Scientist: The target is acyl carrier protein from Rhizobium radiobacter: MNTPDINGAIQNILVEHLYVECKPEDIGLSDSLRADLGVDSLGFVELKEQVEKTFGIVIPDSDFTPDNFATVETVAKLVTKKLGEN

The starting nanobody, numbered sequentially along its chain, is: QVQLVESGGGLVQTGGSLRLSCAASGRTDGIQRVGWFRQAPGKEREFVSSIALSIGFTFYANSVKGRFTISRDNAKNTVYLQMNSLKAEDTAVYYCAAVDLSVSRGGGLGQFVYWGQGTQVTVSS

Here is the predicted structure of the unmutated complex.
């Protein structure tokens, strides 16, 4: 598993499914999803669902938190954790 | 209802290769990730590898990285585990299992809600 591969998939979701207005590769891994990219409450629900579908992981409500969904980097760390919880 | 059936197990010498298949049937449209697990006699079941079916993202246990390759053929609803450079410690019953996001609620092992009956792999010196 490679964190940049996970980062890229999350960047693609933000552009293709949440319609963030830039190229996926131009999204900084530490950019605030809310403040810098304008993701709103419905966007975070969509992001969670698309991440679950993309990686085939369950993200329970206890992990659906502002801290975990703050940036591409924090979402990628959550994905890595969930993939390793076998 | 989903059924998973493993095949391809057998007896092989150290250094040899085997390819396992996991064929899925039934209502498979909700399956998003397929994994391989193994259990040796007297040991707990352990994760081997998984593949996320949407984008083909693969994940491996450290003990099998570089030796095992998971792949899929979505048209056949089949996931494969190519096992190379086999060692005695790879001897186990191998199970395939699936995550169905419409059913799965928990994390960890519990997210895998469908399980096959297993196929025996025996690596002899």
């Amino acid at each position: 598993m490679n964190t940049p591969d996970i980062n890229g998939a999350i960047q693609n979701i933000l552009v293709e499914h949440l319609y963030v207005e830039c190229k996926p590769e131009d999204i900084g891994l530490s950019d605030s999803l809310r403040a810098d990219l304008g993701v709103d409450s419905l966007g975070f629900v969509e992001l969670k669902e698309q991440v679950e579908k993309t990686f085939g992981i369950v993200i329970p409500d206890s992990d659906f938190t502002p801290d975990n969904f703050a940036t591409v980097e924090t979402v990628a760390k959550l994905v890595t954790k969930k993939l390793g919880e076998n | 209802q989903v059924q998973l059936v493993e095949s391809g197990g057998g007896l092989v010498q150290t250094g040899g290769s085997l390819r396992l298949s996991c064929a899925a049937s039934g209502r498979t449209d909700g399956i998003q990730r397929v994994g391989w697990f193994r259990q040796a006699p007297g040991k707990e079941r352990e994760f081997v590898s998984s593949i996320a079916l949407s984008i083909g993202f693969t994940f491996y246990a450290n003990s099998v990285k570089g030796r095992f390759t998971i792949s899929r053929d979505n048209a056949k609803n089949t996931v494969y585990l190519q096992m190379n450079s086999l060692k005695a410690e790879d001897t186990a019953v191998y199970y395939c299992a699936a995550v169905d996001l419409s059913v799965s609620r928990g994390g960890g092992l519990g997210q895998f809600v469908y399980w096959g009956q297993g196929t025996q792999v025996t690596v002899s010196s």

Colleague: All the structures and binding changes we discuss are computed predictions, not measurements.

Scientist: What does F57H do? The binder's Phe57, in CDR2, lies against the target's Ile6, Phe55 and Leu83.

Colleague: Predicted binding is weaker. Histidine keeps Ile6 and Phe55 but loses Leu83. A smaller, more polar ring probably suits this hydrophobic patch less well.

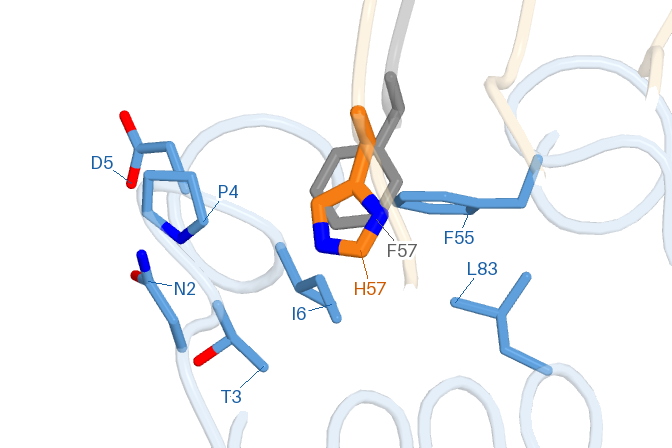
F57H beside target Ile6, Phe55 and Leu83, with the old side chain gray, the new one orange and target residues blue. Here and below, any dashes link polar atoms that lie close in one sampled model; some don't hold up in repeat predictions, and the text doesn't count them.

Scientist: And F57L, against the same patch?

Colleague: It also scores below the reference, our best design so far. Leucine adds target Thr3 but again loses Leu83. Being hydrophobic seems insufficient without phenylalanine's reach.

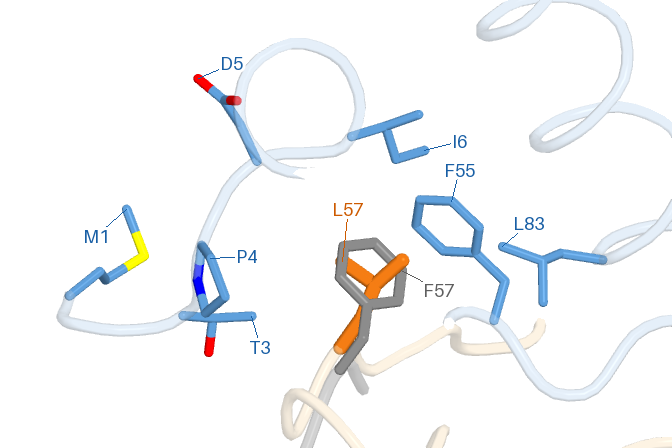
F57L with target Thr3, Ile6, Phe55 and Leu83.

Scientist: In CDR3, Leu109 only grazes the target's Glu85 and Asn86. What about L109T?

Colleague: It is predicted to be neutral, and the reference stays. Threonine is just as peripheral, so there is probably little packing to lose.

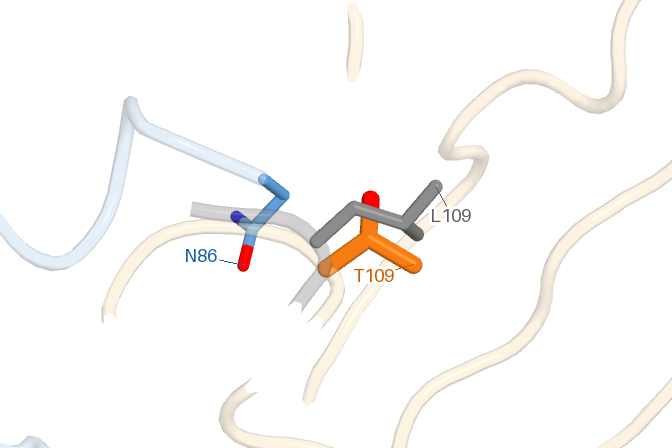
L109T near target Asn86.

Scientist: L101R changes a CDR3 leucine resting on target Glu52 and Lys53.

Colleague: Predicted binding is far weaker, with no reliable placement of the binder. Arginine might in principle pair with Glu52, but its length and the neighbouring positive Lys53 may count against it.

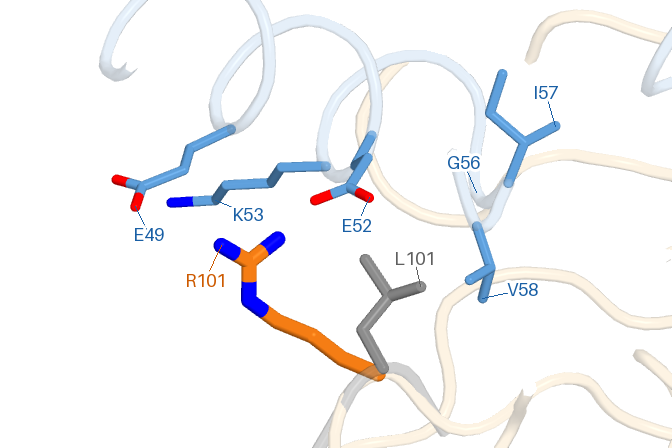
L101R with target Glu49, Glu52 and Lys53.

Scientist: Next come R33E, F57W and G106Y together. Arg33, in CDR1, hydrogen-bonds to the target's Gly56 backbone and contacts Gly56 and Leu83. Phe57 covers its patch, and Gly106 in CDR3 skims target Val58.

Colleague: These are expected to hurt greatly. The binder docks differently: Glu33 forms a salt bridge with target Arg34, Trp57 meets a surface including Phe44 and Phe64, and Tyr106 lies near Tyr19 and bonds to Asp40. No single swap can be blamed.

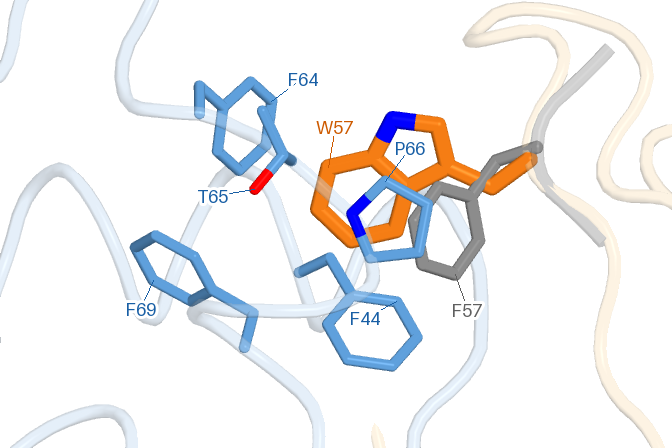
F57W with target Phe44, Phe64 and Phe69, the old binder laid onto the new pose.

Scientist: What about G56D? The binder's own Gly56, in CDR2, has no lasting target contact.

Colleague: Predicted binding is stronger, and this becomes the reference. Aspartate makes no lasting contact either, so contacts don't explain the gain. Replacing a flexible glycine might steady the loop.

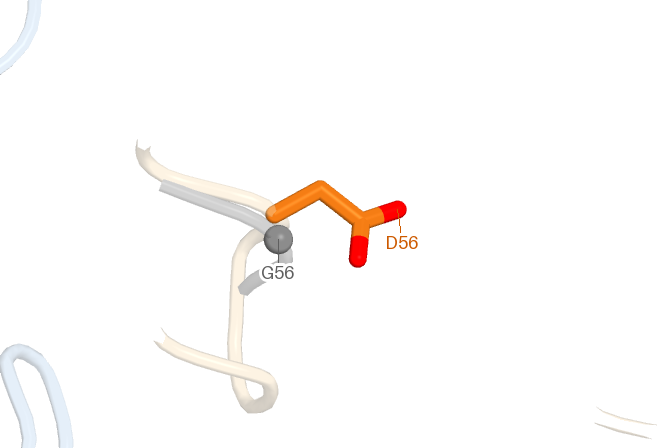
G56D, with no target residue close enough to draw.

Scientist: A52T alters a CDR2 alanine that sits against target Phe55.

Colleague: That is predicted to be deleterious. Threonine still touches Phe55, but the binder's Phe57 no longer does, and its Leu101 loses Lys53. The branched side chain may crowd a tight spot.

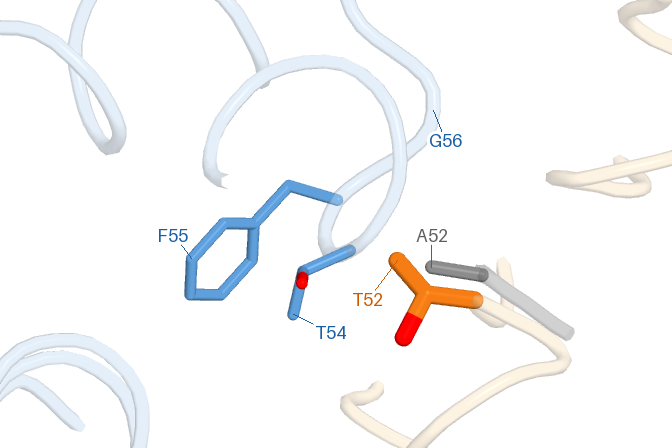
A52T with target Thr54, Phe55 and Gly56.

Scientist: Suppose A52T comes with S54A and S102A. Ser54 in CDR2 touches target Thr54, while Ser102 in CDR3 makes no consistent contact.

Colleague: This variant scores below the reference. Ala54 keeps Thr54, Ala102 stays clear of the target, and binder Gln111 gains a hydrogen bond to the Val58 backbone. But Phe57 again loses target Phe55, suggesting the threonine's cost persists.

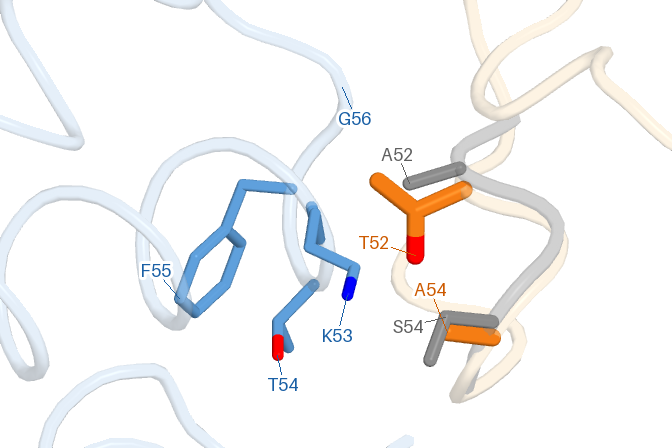
A52T and S54A with target Lys53, Thr54 and Phe55.

Scientist: How about I55F, F57L and G108R? Ile55 in CDR2 touches target Thr54. Phe57 now reaches Asn2 and Thr3 besides its patch, and Gly108 in CDR3 brushes Glu85 and Asn86.

Colleague: Predicted binding is much weaker, and no dependable pose emerges. F57L was already unfavorable alone, and the two enlarged side chains may add crowding, but their shares can't be separated.

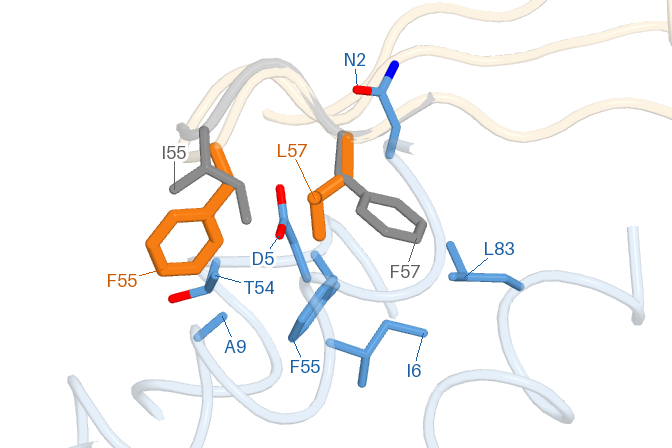
F57L and I55F with target Ile6, Thr54, Phe55 and Leu83, the variant laid onto the earlier pose.

Scientist: And S54A alone, at the contact with target Thr54?

Colleague: Predicted binding is about unchanged, so the reference stands. Alanine preserves the contact, suggesting the serine hydroxyl is dispensable.

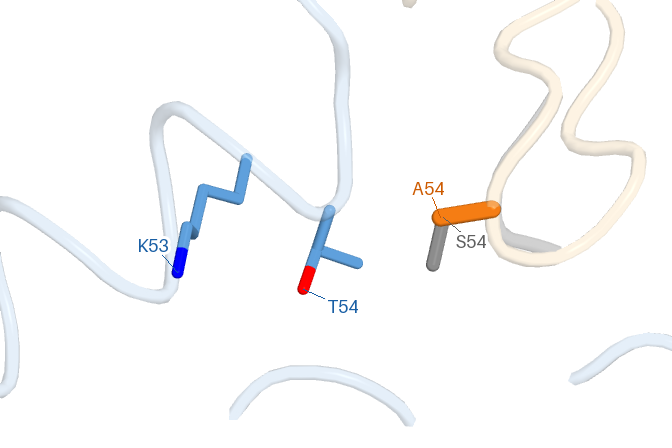
S54A with target Lys53 and Thr54.

Scientist: Now S54A joins S104A and L109M. In CDR3, Ser104 just reaches target Val58, and Leu109 grazes Glu85 and Asn86.

Colleague: The combination is expected to help, and all three enter the reference. Their own contacts hardly change. However, binder Arg33 adds a hydrogen bond to the target's Phe55 backbone, while Gln111 packs against Val58 and bonds to its backbone. Since S54A alone was neutral, the CDR3 swaps may be reseating the loop, though neither is isolated.

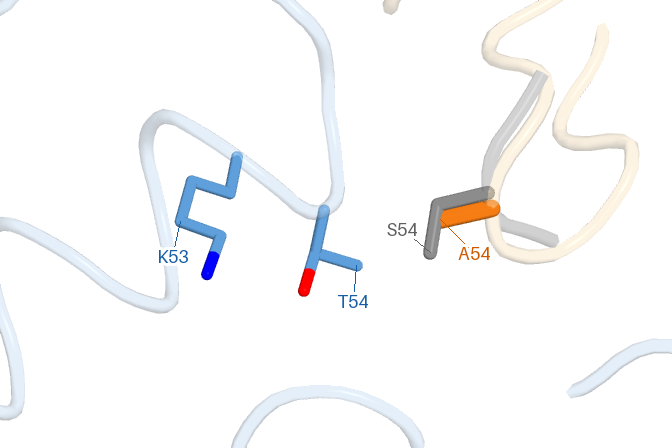
S54A with target Lys53 and Thr54.

Scientist: What does A52V do where alanine meets target Phe55?

Colleague: It scores far below the reference. Valine adds Leu83, but binder Phe57 loses Phe55, Ile55 loses Thr54, and framework Phe37 loses Asn86. Both branched replacements here seem to displace their neighbours, which points to size more than polarity.

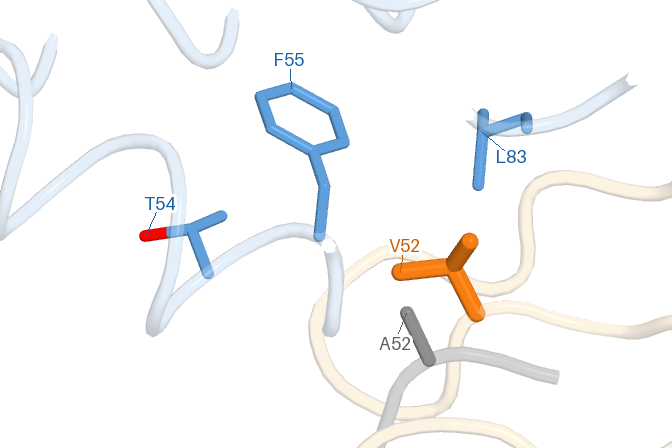
A52V with target Thr54, Phe55 and Leu83.

Scientist: Take R33W, D56L and G106M. Arg33 bonds to the target backbone at Phe55 and Gly56 and leans on Leu83. Asp56 lightly touches target Thr3, and Gly106 skims Val58.

Colleague: They are predicted to be strongly deleterious, leaving the pose uncertain. Tryptophan probably cannot reproduce arginine's bonds, but the variant also removes the favorable aspartate, so the cause may be shared.

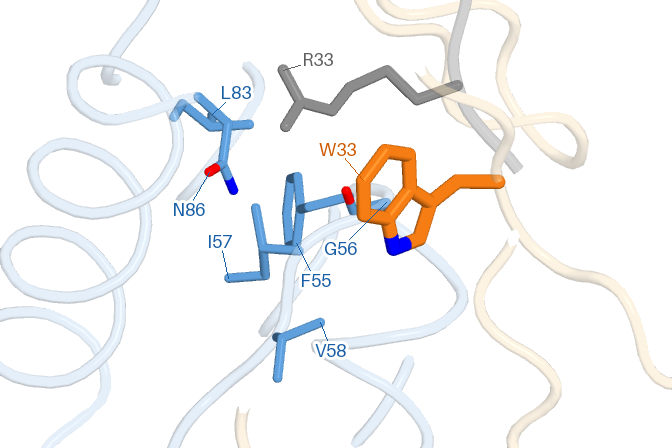
R33W with target Phe55, Gly56 and Leu83.

Scientist: G106R, G108A and F112N all lie in CDR3. The old residues make only glancing contacts, with target Val58, Glu85 and Asn86.

Colleague: Predicted binding is far weaker. None of the replacements holds a contact. Binder Arg33 loses its bond to target Phe55, Ile55 loses its packing there, and framework Phe47 loses Asn86. The old residues may support the loop's shape.

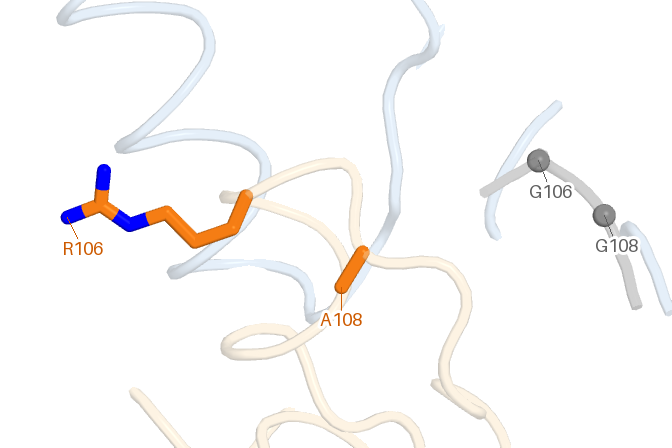
G108A and G106R, the old binder laid onto the new pose, with no target residue close enough to draw.

Scientist: What about R33Q alone, given arginine's two backbone bonds and its packing against target Gly56 and Leu83?

Colleague: It is expected to hurt badly. Glutamine keeps both bonds but loses that packing, and binder Gln111 no longer packs against Val58. Hydrogen bonding alone looks insufficient. Arginine's length probably matters, and its charge may suit the backbone carbonyls at the end of this target helix.

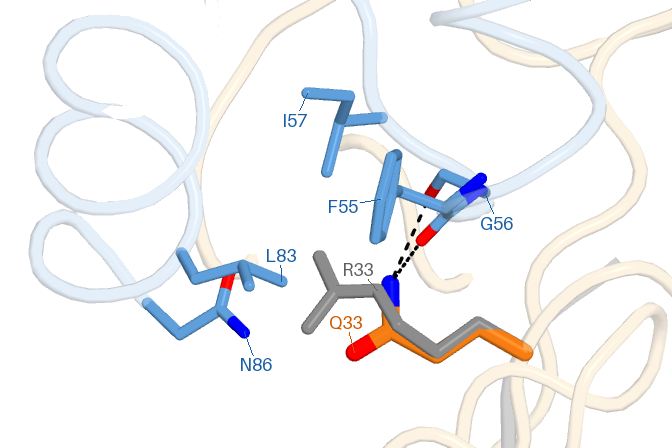
R33Q with target Phe55, Gly56 and Leu83.

Scientist: And R33Y, replacing that same arginine?

Colleague: It scores well below the reference, without a trustworthy pose. A rigid, uncharged ring probably cannot match arginine's combination of flexible reach and several hydrogen-bond donors.

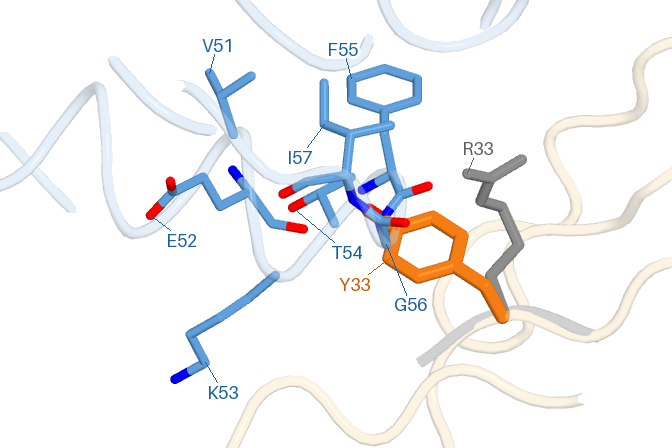
R33Y with target Phe55, Gly56 and Ile57, the variant laid onto the earlier pose.

Scientist: Consider D100E, S102V and Q111K in CDR3. Asp100 and Ser102 lack lasting contacts, while Gln111 packs and hydrogen-bonds at target Val58.

Colleague: Predicted binding is weaker. None of the new residues engages the target steadily, although binder Arg105 gains a salt bridge to Glu52 and Leu101 reaches Ile57. Losing the hold on Val58 is a plausible cause, but it isn't isolated.

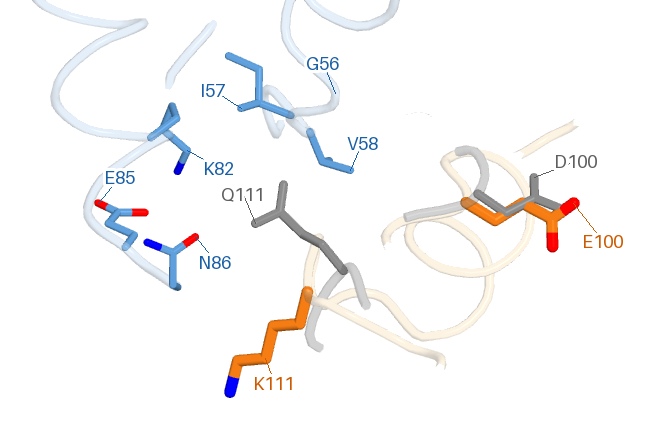
Q111K and D100E with target Ile57, Val58 and Asn86.

Scientist: Which design is best overall?

Colleague: The one carrying S54A, G56D, S104A and L109M. Its modelled interface is confident, and its predicted binding is far stronger than the start's: QVQLVESGGGLVQTGGSLRLSCAASGRTDGIQRVGWFRQAPGKEREFVSSIALAIDFTFYANSVKGRFTISRDNAKNTVYLQMNSLKAEDTAVYYCAAVDLSVARGGGMGQFVYWGQGTQVTVSS

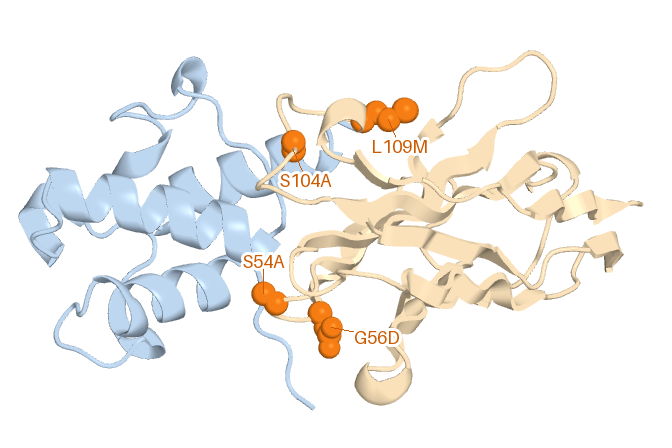
The final complex, target pale blue and binder pale orange, with side chains that differ from the start as orange spheres.

Scientist: So what does this target want from a binder?

Colleague: The predictions favor phenylalanine at binder position 57 to span the target's Ile6, Phe55 and Leu83, with a small alanine at 52 nearby. They favor arginine at 33, which both bonds to the target's Phe55 and Gly56 backbone and packs against Leu83. Leucine is preferred over arginine at 101, beside target Glu52, and glutamine at 111 appears useful against Val58.

Binder Ala54 and Ile55 cover target Thr54, while the phenylalanines at 37, 47 and 59 cover Leu83, Gly84 and Asn86, though those three are never varied. The predicted gains come from the margins: aspartate at 56, and Ala104 with Met109 alongside Ala54. The predictions argue against branching at 52, replacing Arg33 or Phe57, and changing the CDR3 glycines together with other residues.